Researcher: The target is a SnoaL-like domain-containing protein, and the binder is an antibody Fv, with each chain numbered sequentially.

Target: MPSRREADGAEPESGRQGGDANGEGPGDERDKRGPVALARAYYGALDTGEYDRLRSLLDPGFVQNRPDRTFEGRDRFVAFMRDERPNTDTTHVVERVYPAGPGVAVRGRLLDADGEELFAFVDVFGVEDGRLTALETYAADS

Starting design: VH: EVQLQQSGPELEKPGASVKISCMASGYTFTDYSMNWVKQSNGKSLEWIGNIYPGNGGTRYNQKFKDKATLTVDKSSSTAYMQLKSLTSEDSAVYYCARPSSPTKNHSVMAYWGQGTSVTVSS VL: DIVMTQSPATLSVTPGDRVSLSCRASQSLMKLFHWYQQKSHESPRLLIKYGKPTDIPSRFSGSGSGSDFTLSINSVEPEDVGVYYCQNAVTLPLTFGSGTKLEIK

Predicted structure:
């Protein structure tokens, strides 16, 4: 079970222009992270339900393609992750990281709150200007 | 032992409201989300929504958003569902259900109450 | 909303038969689905979580990925009589199939 604050939902200030406590905006130092650090921050934000932080990691035009659907645009993606995911409190277990030019590919497993594996995945992230611009998600057959 | 004990059968007139309860025991009530499910004609299952007692947060199936209101009373470890503006379409058995792990939102319904029959007749 | 289509509606079998219950989703669920059993006058019981058995008899198994799923019982026993439901677990609202009734001849 994640920490008692993994009950998340609490995002005292959600604001795109300001992001959150550490702020998003001109000169946000967190946005200068390398691709691997961005990918890990992405998984951390999803797993803890910190949607203002998730938003701050993504380019406004962020696109995700995955086996069941495509999300076009940061706002639609973040809204789905906040409001429509049936299973929150997940854990993305990063098993291997592969350099991918300006981006990164990650092989891992997604676990639910019970620690049960939902699926194994390969995520291929595009990165520009310190933000995630694209994600291609491939799920492995078990 | 985890138990979800629901209130007894209800017989109501169209237009009335009913509030059914689900009393939880055998676990820390505030740590686990509670789902509500409607079963019509002993067959069709429909998810109504859930509530996380720790913070009162709710998520509703859009179909039931204007029909059902989910609440909790942490002091009595009881979840409630109120159905308003009853019609014959609301006649069903209603279940509360809890996931296997402490979590705000989980798609698994591992422990179920015994069901509450609601009958709406004119 | 994701539509879950189950077939057959009713399956009549002899004890010891191997049976398969089908569930088809209107879009890919990958492996994010569950199966429940409901015996007469009882609440539903979770059988399969994310396509994998829970603490249930070994004769039950789940298979499938994407949009086509199967619940298999490799040697039906009389206590298996009931209705079986599949459930979407990939997006809200959570949705269920209409059920397959398993009965013994």
């Amino acid at each position: 079970m994640p920490s008692r604050r993994e009950a998340d939902g609490a995002e005292p200030e959600s604001g795109r222009q300001g992001g959150d406590a550490n702020g998003e905006g001109p000169g946000d130092e967190r946005d200068k992270r390398g691709p691997v650090a961005l990918a890990r921050a992405y998984y951390g934000a999803l797993d803890t339900g910190e949607y203002d932080r998730l938003r701050s990691l993504l380019d406004p035009g962020f696109v995700q393609n995955r086996p069941d659907r495509t999300f076009e645009g940061r706002d639609r993606f973040v809204a789905f992750m906040r409001d429509e995911r049936p299973n929150t409190d997940t854990t993305h277990v990063v098993e291997r990281v592969y350099p991918a030019g300006p981006g990164v590919a990650v092989r891992g497993r997604l676990l639910d709150a019970d620690g049960e594996e939902l699926f194994a995945f390969v995520d291929v992230f595009g990165v520009e200007d310190g933000r995630l611009t694209a994600l291609e998600t491939y799920a492995a057959d078990s | 032992e985890v138990q979800l004990q629901q209130s007894g059968p209800e017989l109501e007139k169209p237009g009335a409201s009913v509030k059914i309860s689900c009393m939880a025991s055998g676990y820390t009530f505030t740590d686990y989300s509670m789902n509500w499910v409607k079963q019509s004609n002993g067959k069709s299952l429909e998810w109504i929504g859930n509530i996380y007692p720790g913070n009162g947060g709710t998520r509703y199936n859009q179909k039931f958003k204007d029909k059902a209101t989910l609440t909790v009373d942490k002091s009595s470890s009881t979840a409630y569902m109120q159905l308003k503006s009853l019609t014959s379409e609301d006649s069903a058995v209603y279940y509360c259900a809890r996931p296997s792990s402490p979590t705000k939102n989980h798609s698994v319904m591992a422990y179920w109450g015994q069901g509450t029959s609601v009958t709406v007749s004119s | 909303d994701i539509v879950m289509t189950q077939s057959p509606a009713t399956l009549s079998v002899t004890p010891g038969d191997r049976v398969s219950l089908s569930c088809r989703a209107s879009q890919s669920l990958m492996k994010l689905f569950h199966w429940y059993q409901q015996k007469s006058h009882e609440s539903p019981r979770l059988l399969i979580k994310y396509g994998k058995p829970t603490d249930i008899p070994s004769r039950f198994s789940g298979s499938g990925s994407g949009s086509d799923f199967t619940l298999s019982i490799n040697s039906v026993e009389p206590e298996d009589v009931g209705v079986y439901y599949c459930q979407n677990a990939v997006t809200l609202p959570l949705t269920f199939g209409s059920g397959t009734k398993l009965e013994i001849k």

Modeller: The complexes are models, and every binding outcome is predicted from them rather than measured.

Researcher: The first round is heavy-chain Ser101→Tyr, in CDR-H3. What happens?

Modeller: Predicted binding is improved. The serine hydrogen-bonds to target Asp114, while the tyrosine gives up that bond and rests against both Ala113 and Asp114. The ring's broader coverage of this loop probably outweighs the loss. This becomes the running best.

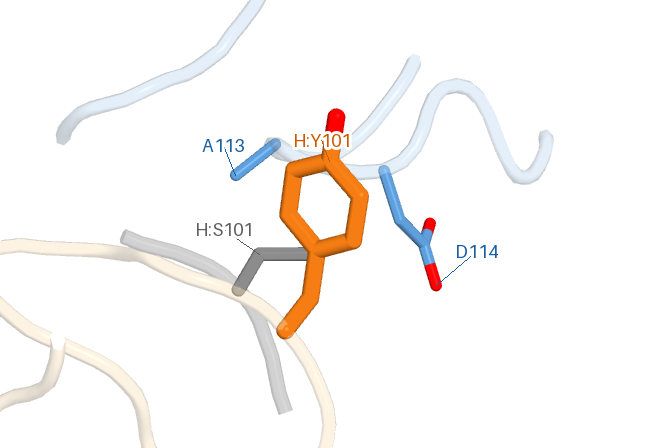
Heavy-chain Ser101→Tyr beside target Ala113 and Asp114, with the old side chain gray, the new one orange and target residues blue. Throughout, dashed lines are the polar contacts of just the one model drawn; the text counts only contacts that most of the models share.

Researcher: What about heavy-chain Lys104→Tyr with light-chain Leu92→Arg?

Modeller: That scores far below the running best. Lys104's backbone bonds to target Asp89, and Leu92 lies against target Glu84 and Pro86. The variant cannot be placed reliably, so there are no new contacts to explain the drop.

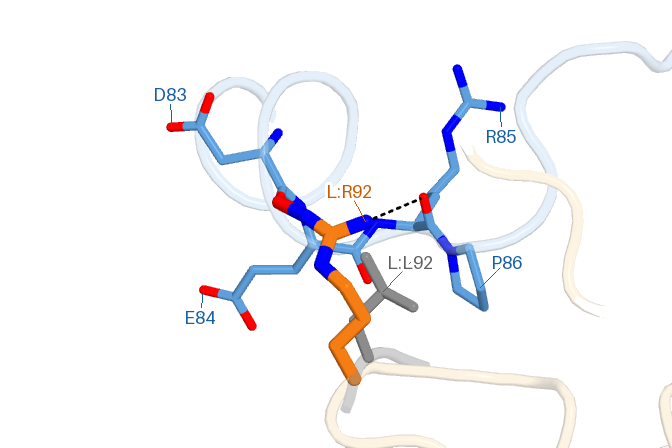
Light-chain Leu92→Arg with target Asp83 through Pro86.

Researcher: And heavy-chain Ser107→Leu with light-chain Thr91→Val?

Modeller: Predicted binding is essentially unchanged, so neither is kept. Leu107 trades hydrogen bonds to target Asn87 for contact with Pro86. Val91 loses a bond to the target's Glu84 backbone, keeps Phe80 and reaches Arg69. Added packing may offset the lost bonds.

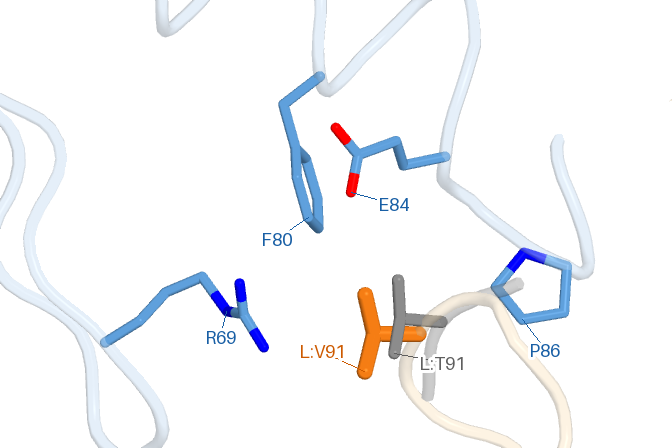
Light-chain Thr91→Val with target Arg69, Phe80, Glu84 and Pro86.

Researcher: Suppose heavy-chain Arg59→Tyr accompanies light-chain Leu92→Arg.

Modeller: The pair is predicted to be deleterious. Position 59 switches its hydrogen bond from the target's Arg85 backbone to that of Arg82. Arg92 adds bonds to the target backbone at Asp83 and Arg85 but no longer packs against Glu84. Those new bonds apparently don't compensate, though either change could be responsible.

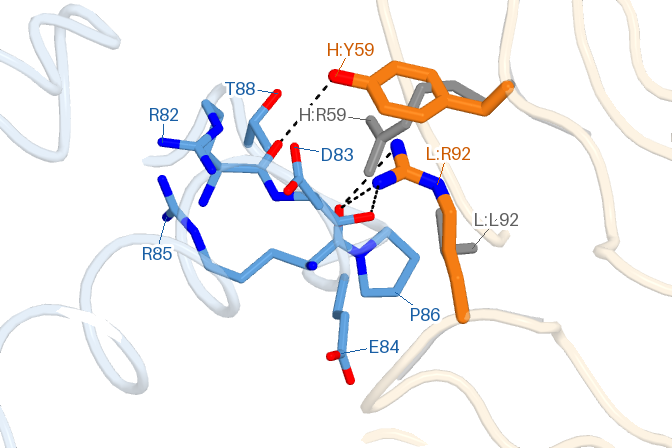
Light-chain Leu92→Arg and heavy-chain Arg59→Tyr with target Arg82 through Pro86 and Thr88.

Researcher: How does heavy-chain Tyr32→Ala fare with light-chain Met30→Ile, Lys31→Arg and Thr54→Gln?

Modeller: It scores above the running best, and all four carry forward. Ile30 keeps target Pro67 and exchanges Asp68 for Phe119, a more natural partner for a hydrophobic side chain. Arg31 replaces a salt bridge to target Asp141 with packing against Asp141 and Ser142. Gln54 just grazes target Glu116, and heavy-chain position 32 has no stable contact either way. No single change can take the credit.

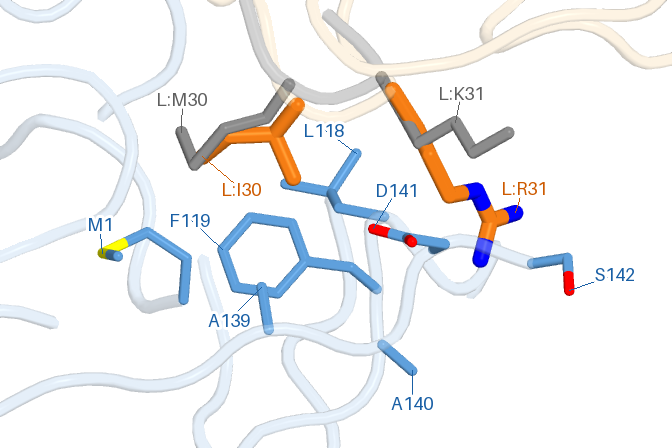
Light-chain Lys31→Arg and Met30→Ile near target Leu118, Phe119 and Ala139 through Ser142.

Researcher: What do light-chain Ala89→Asn and Val90→Leu do in CDR-L3?

Modeller: They are predicted to be beneficial and join the running best. Ala89 only brushes target Pro86 and Asn87, whereas the longer, polar asparagine hydrogen-bonds to Asn87. Leu90 lies against target Asp68, as valine does. The new bond is a plausible contributor, though contacts also shift around heavy-chain residues 105 to 107.

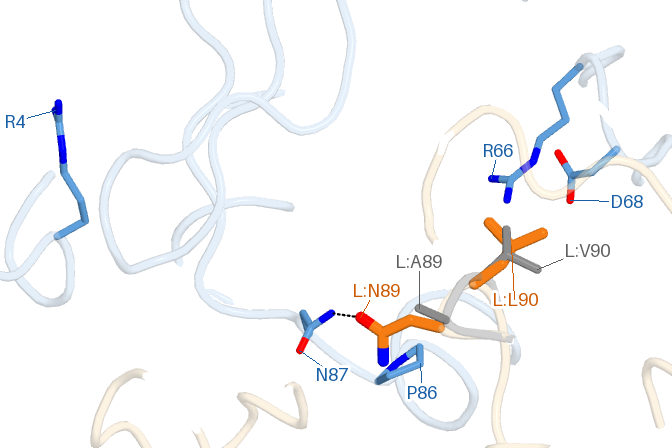
Light-chain Val90→Leu and Ala89→Asn near target Arg66, Asp68, Pro86 and Asn87.

Researcher: Next is heavy-chain Tyr101→Arg with light-chain Tyr50→Asn, Asn89→Tyr and Thr91→Arg.

Modeller: Predicted binding is reduced. Arg101 forms a salt bridge with target Asp114 but leaves Ala113. Asn50 hardly reaches target Asp112 and Leu118, which the tyrosine covers, and Tyr89 swaps the bond to target Asn87 for contact with Pro86. Arg91 replaces a hydrogen bond to target Arg69 with a nearby positive charge, which probably repels it.

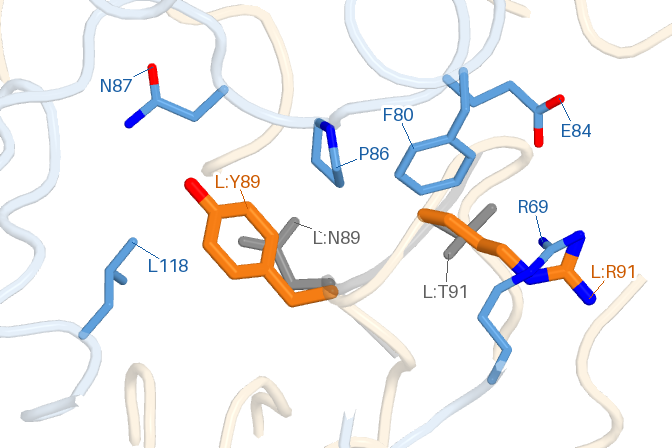
Light-chain Thr91→Arg and Asn89→Tyr near target Arg69, Phe80, Pro86 and Asn87.

Researcher: What about heavy-chain Asn105→Lys and His106→Asn?

Modeller: This scores below the running best. Lys105 retains the backbone bonds to target Thr88 and Asp89 but loses asparagine's side-chain bond and packing with Thr88. Asn106 rests against target Asn87 and lacks histidine's bond to Asp112. Either loss could matter.

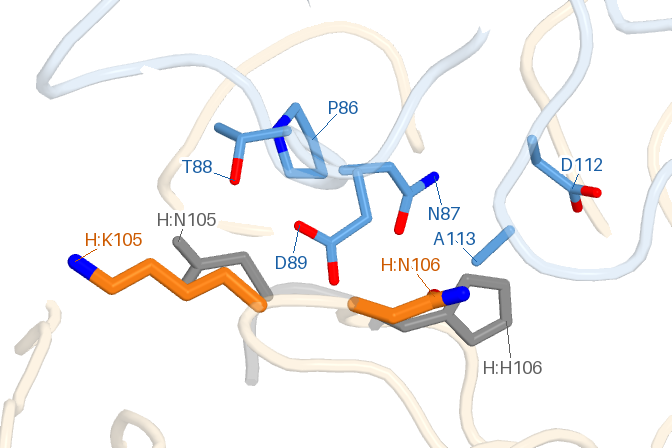
Heavy-chain Asn105→Lys and His106→Asn near target Asn87, Thr88, Asp89 and Asp112.

Researcher: And light-chain Ile30→Ser, Leu90→Trp, Leu92→Ile and Leu94→Ile?

Modeller: Predicted binding is sharply reduced. The small, polar Ser30 loses target Pro67 and only skims Phe119. Trp90 adds a hydrogen bond to target Asp68, and both isoleucines preserve the leucines' contacts. Lost hydrophobic packing at position 30 is one suspect, but heavy-chain Asn105 and Ser107 lose contacts too.

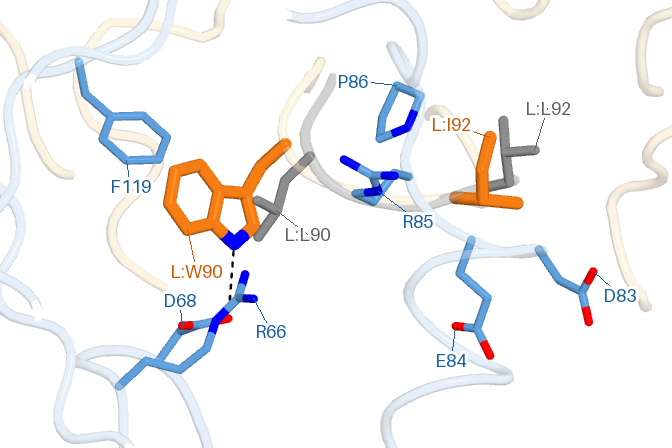
Light-chain Leu92→Ile and Leu90→Trp near target Asp68, Glu84 and Pro86.

Researcher: What if heavy-chain His106→Asn is paired with light-chain Leu92→Ile?

Modeller: The combination is predicted to be deleterious. Ile92 keeps its contacts with target Glu84 and Pro86, while Asn106 again lacks the bond to target Asp112. Light-chain Tyr50 slips off Asp112 as well. That suggests Asp112 matters, although neither change is isolated.

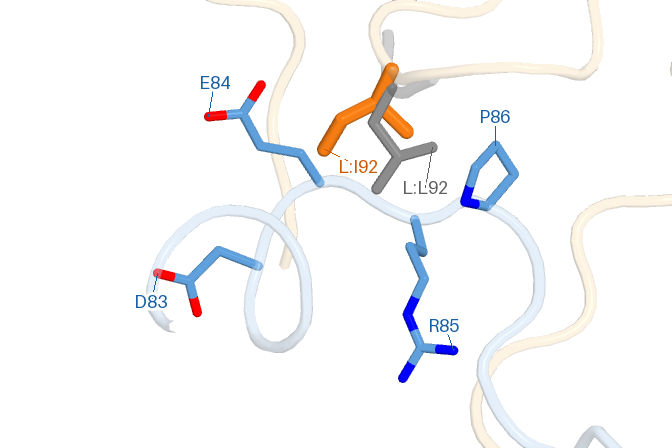
Light-chain Leu92→Ile with target Asp83 through Pro86.

Researcher: How about light-chain Leu94→Gln alone?

Modeller: It is predicted to be neutral and isn't kept. Glutamine touches target Pro86 just as leucine does, so this contact seems not to require a hydrophobic side chain.

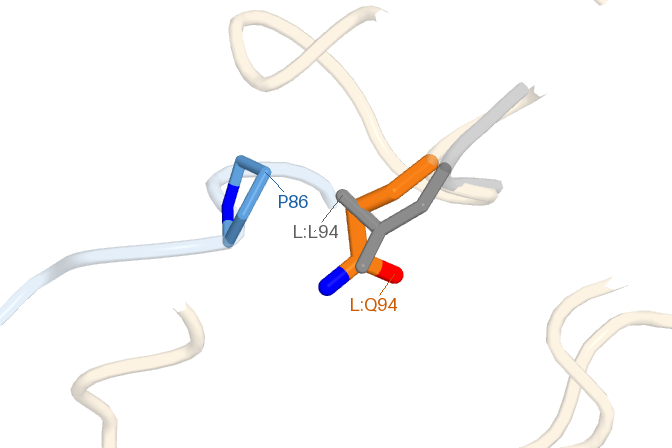
Light-chain Leu94→Gln beside target Pro86.

Researcher: And light-chain Leu92→Ser alone?

Modeller: That scores below the running best. Serine keeps the backbone bond to target Glu84 and adds a side-chain bond there, but loses Pro86. Leucine's fit against the proline seems worth more. Touching Pro86 is no guarantee, though, since the designs with arginine or isoleucine here also score lower, albeit with other changes present.

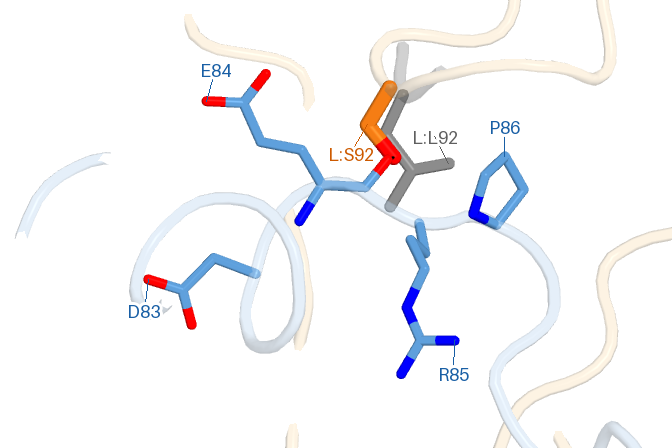
Light-chain Leu92→Ser with target Asp83 through Pro86.

Researcher: What does heavy-chain Ser33→Glu do?

Modeller: Predicted binding is about the same, and the running best stays. Neither residue makes a lasting target contact, which probably explains why the added charge matters little.

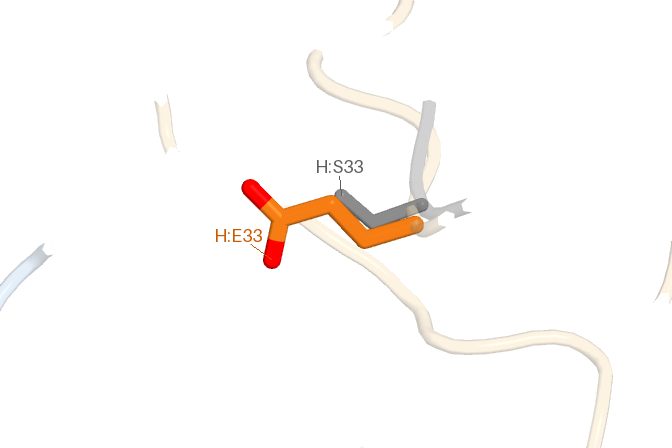
Heavy-chain Ser33→Glu, with no target residue close enough to be drawn.

Researcher: Consider heavy-chain Arg59→Lys, Ser100→Tyr, Tyr101→Phe and Ser107→Pro.

Modeller: Together they are predicted to be strongly deleterious. Lys59 loses arginine's bonds to the target backbone at Arg85 and Pro86. Phe101 keeps target Asp114 but not Ala113, and position 100 has no steady contact before or after. Pro107, lacking both a hydroxyl and a backbone NH, touches target Pro86 and Asn87 without serine's hydrogen bonds. Heavy-chain Asn105 and His106 also lose bonds, so the damage may be cumulative.

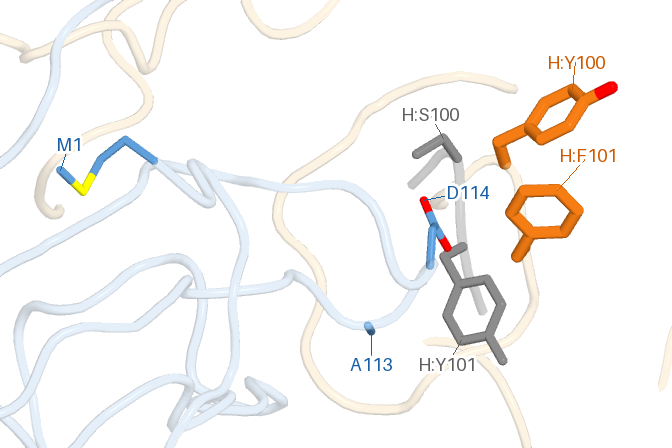
Heavy-chain Tyr101→Phe and Ser100→Tyr with target Met1, Ala113 and Asp114.

Researcher: What about heavy-chain Asn105→Arg with Ser107→Asn?

Modeller: It scores far below the running best. Arg105 gains a salt bridge to target Asp89 but loses the side-chain bond to Thr88 and the backbone bond to Asp89. Asn107 reproduces serine's contacts. As with lysine, a long basic residue may fit position 105 poorly, but the contacts don't explain so large a drop.

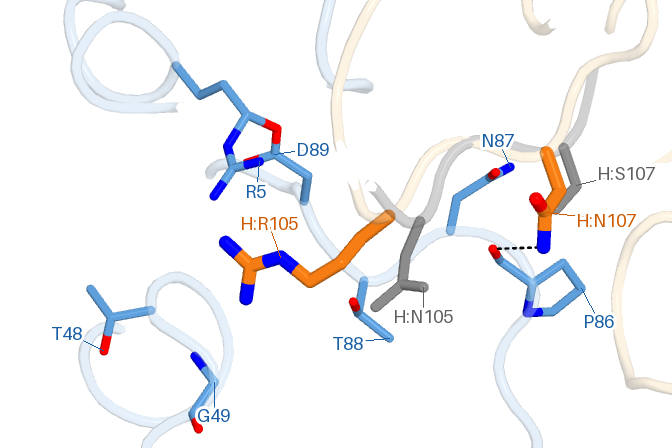
Heavy-chain Asn105→Arg and Ser107→Asn near target Pro86 through Asp89.

Researcher: And heavy-chain Tyr101→Asp with light-chain Leu32→Asp?

Modeller: Predicted binding is greatly reduced. Asp101 replaces the ring's packing with a negative charge beside target Asp114. Asp32 loses leucine's hydrophobic contact with target Phe119 and scarcely reaches Leu118. Repulsion and lost packing could both contribute, and heavy-chain Thr103 and Asn105 lose hydrogen bonds too.

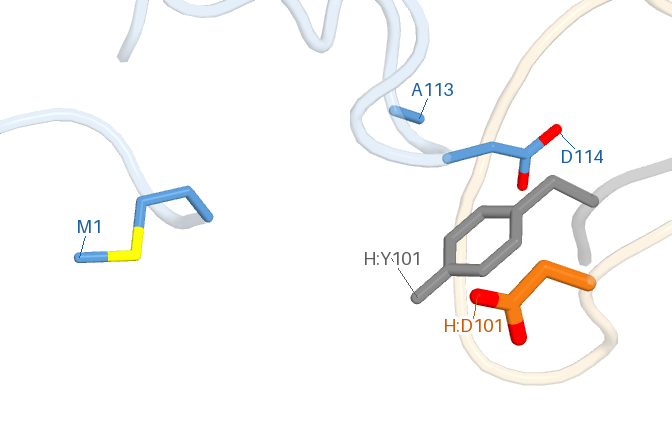
Heavy-chain Tyr101→Asp with target Met1, Ala113 and Asp114.

Researcher: Which design is best overall?

Modeller: The one from round six, which scores far above the start and has a confidently predicted interface. It carries heavy-chain Tyr32→Ala and Ser101→Tyr, plus light-chain Met30→Ile, Lys31→Arg, Thr54→Gln, Ala89→Asn and Val90→Leu.

Final design: VH: EVQLQQSGPELEKPGASVKISCMASGYTFTDASMNWVKQSNGKSLEWIGNIYPGNGGTRYNQKFKDKATLTVDKSSSTAYMQLKSLTSEDSAVYYCARPSYPTKNHSVMAYWGQGTSVTVSS VL: DIVMTQSPATLSVTPGDRVSLSCRASQSLIRLFHWYQQKSHESPRLLIKYGKPQDIPSRFSGSGSGSDFTLSINSVEPEDVGVYYCQNNLTLPLTFGSGTKLEIK

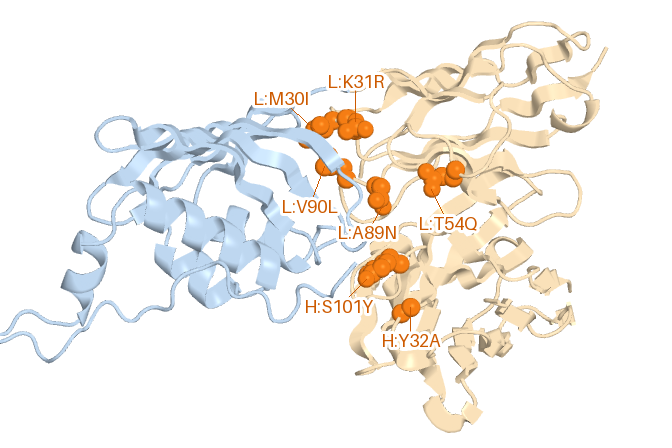
The whole final complex, with the target pale blue, the binder pale orange and side chains that differ from the start as orange spheres.

Researcher: So what does this target want from a binder?

Modeller: The predictions favor a polar grip on the target loop from Glu84 to Asp89, through heavy-chain Arg59, Thr103, Asn105 and Ser107 and light-chain Asn89, with light-chain Leu92 against Pro86. At the target's acidic 112 to 116 loop, they favor heavy-chain Tyr101 for packing and His106 for hydrogen bonding, with light-chain Lys49 and Lys52 supplying salt bridges. Target Pro67, Leu118 and Phe119 suit hydrophobic or aromatic partners, here light-chain Ile30, Leu32 and Tyr50. Light-chain position 94 and heavy-chain position 33 look more tolerant.

The clearest support from single changes is for tyrosine over serine at heavy-chain 101 and leucine over serine at light-chain 92. From the combined changes, the predictions argue against like charges beside target Asp114 or Arg69, small polar residues at the hydrophobic patch, long basic residues at heavy-chain 105, and giving up a close fit just to gain a hydrogen bond or salt bridge.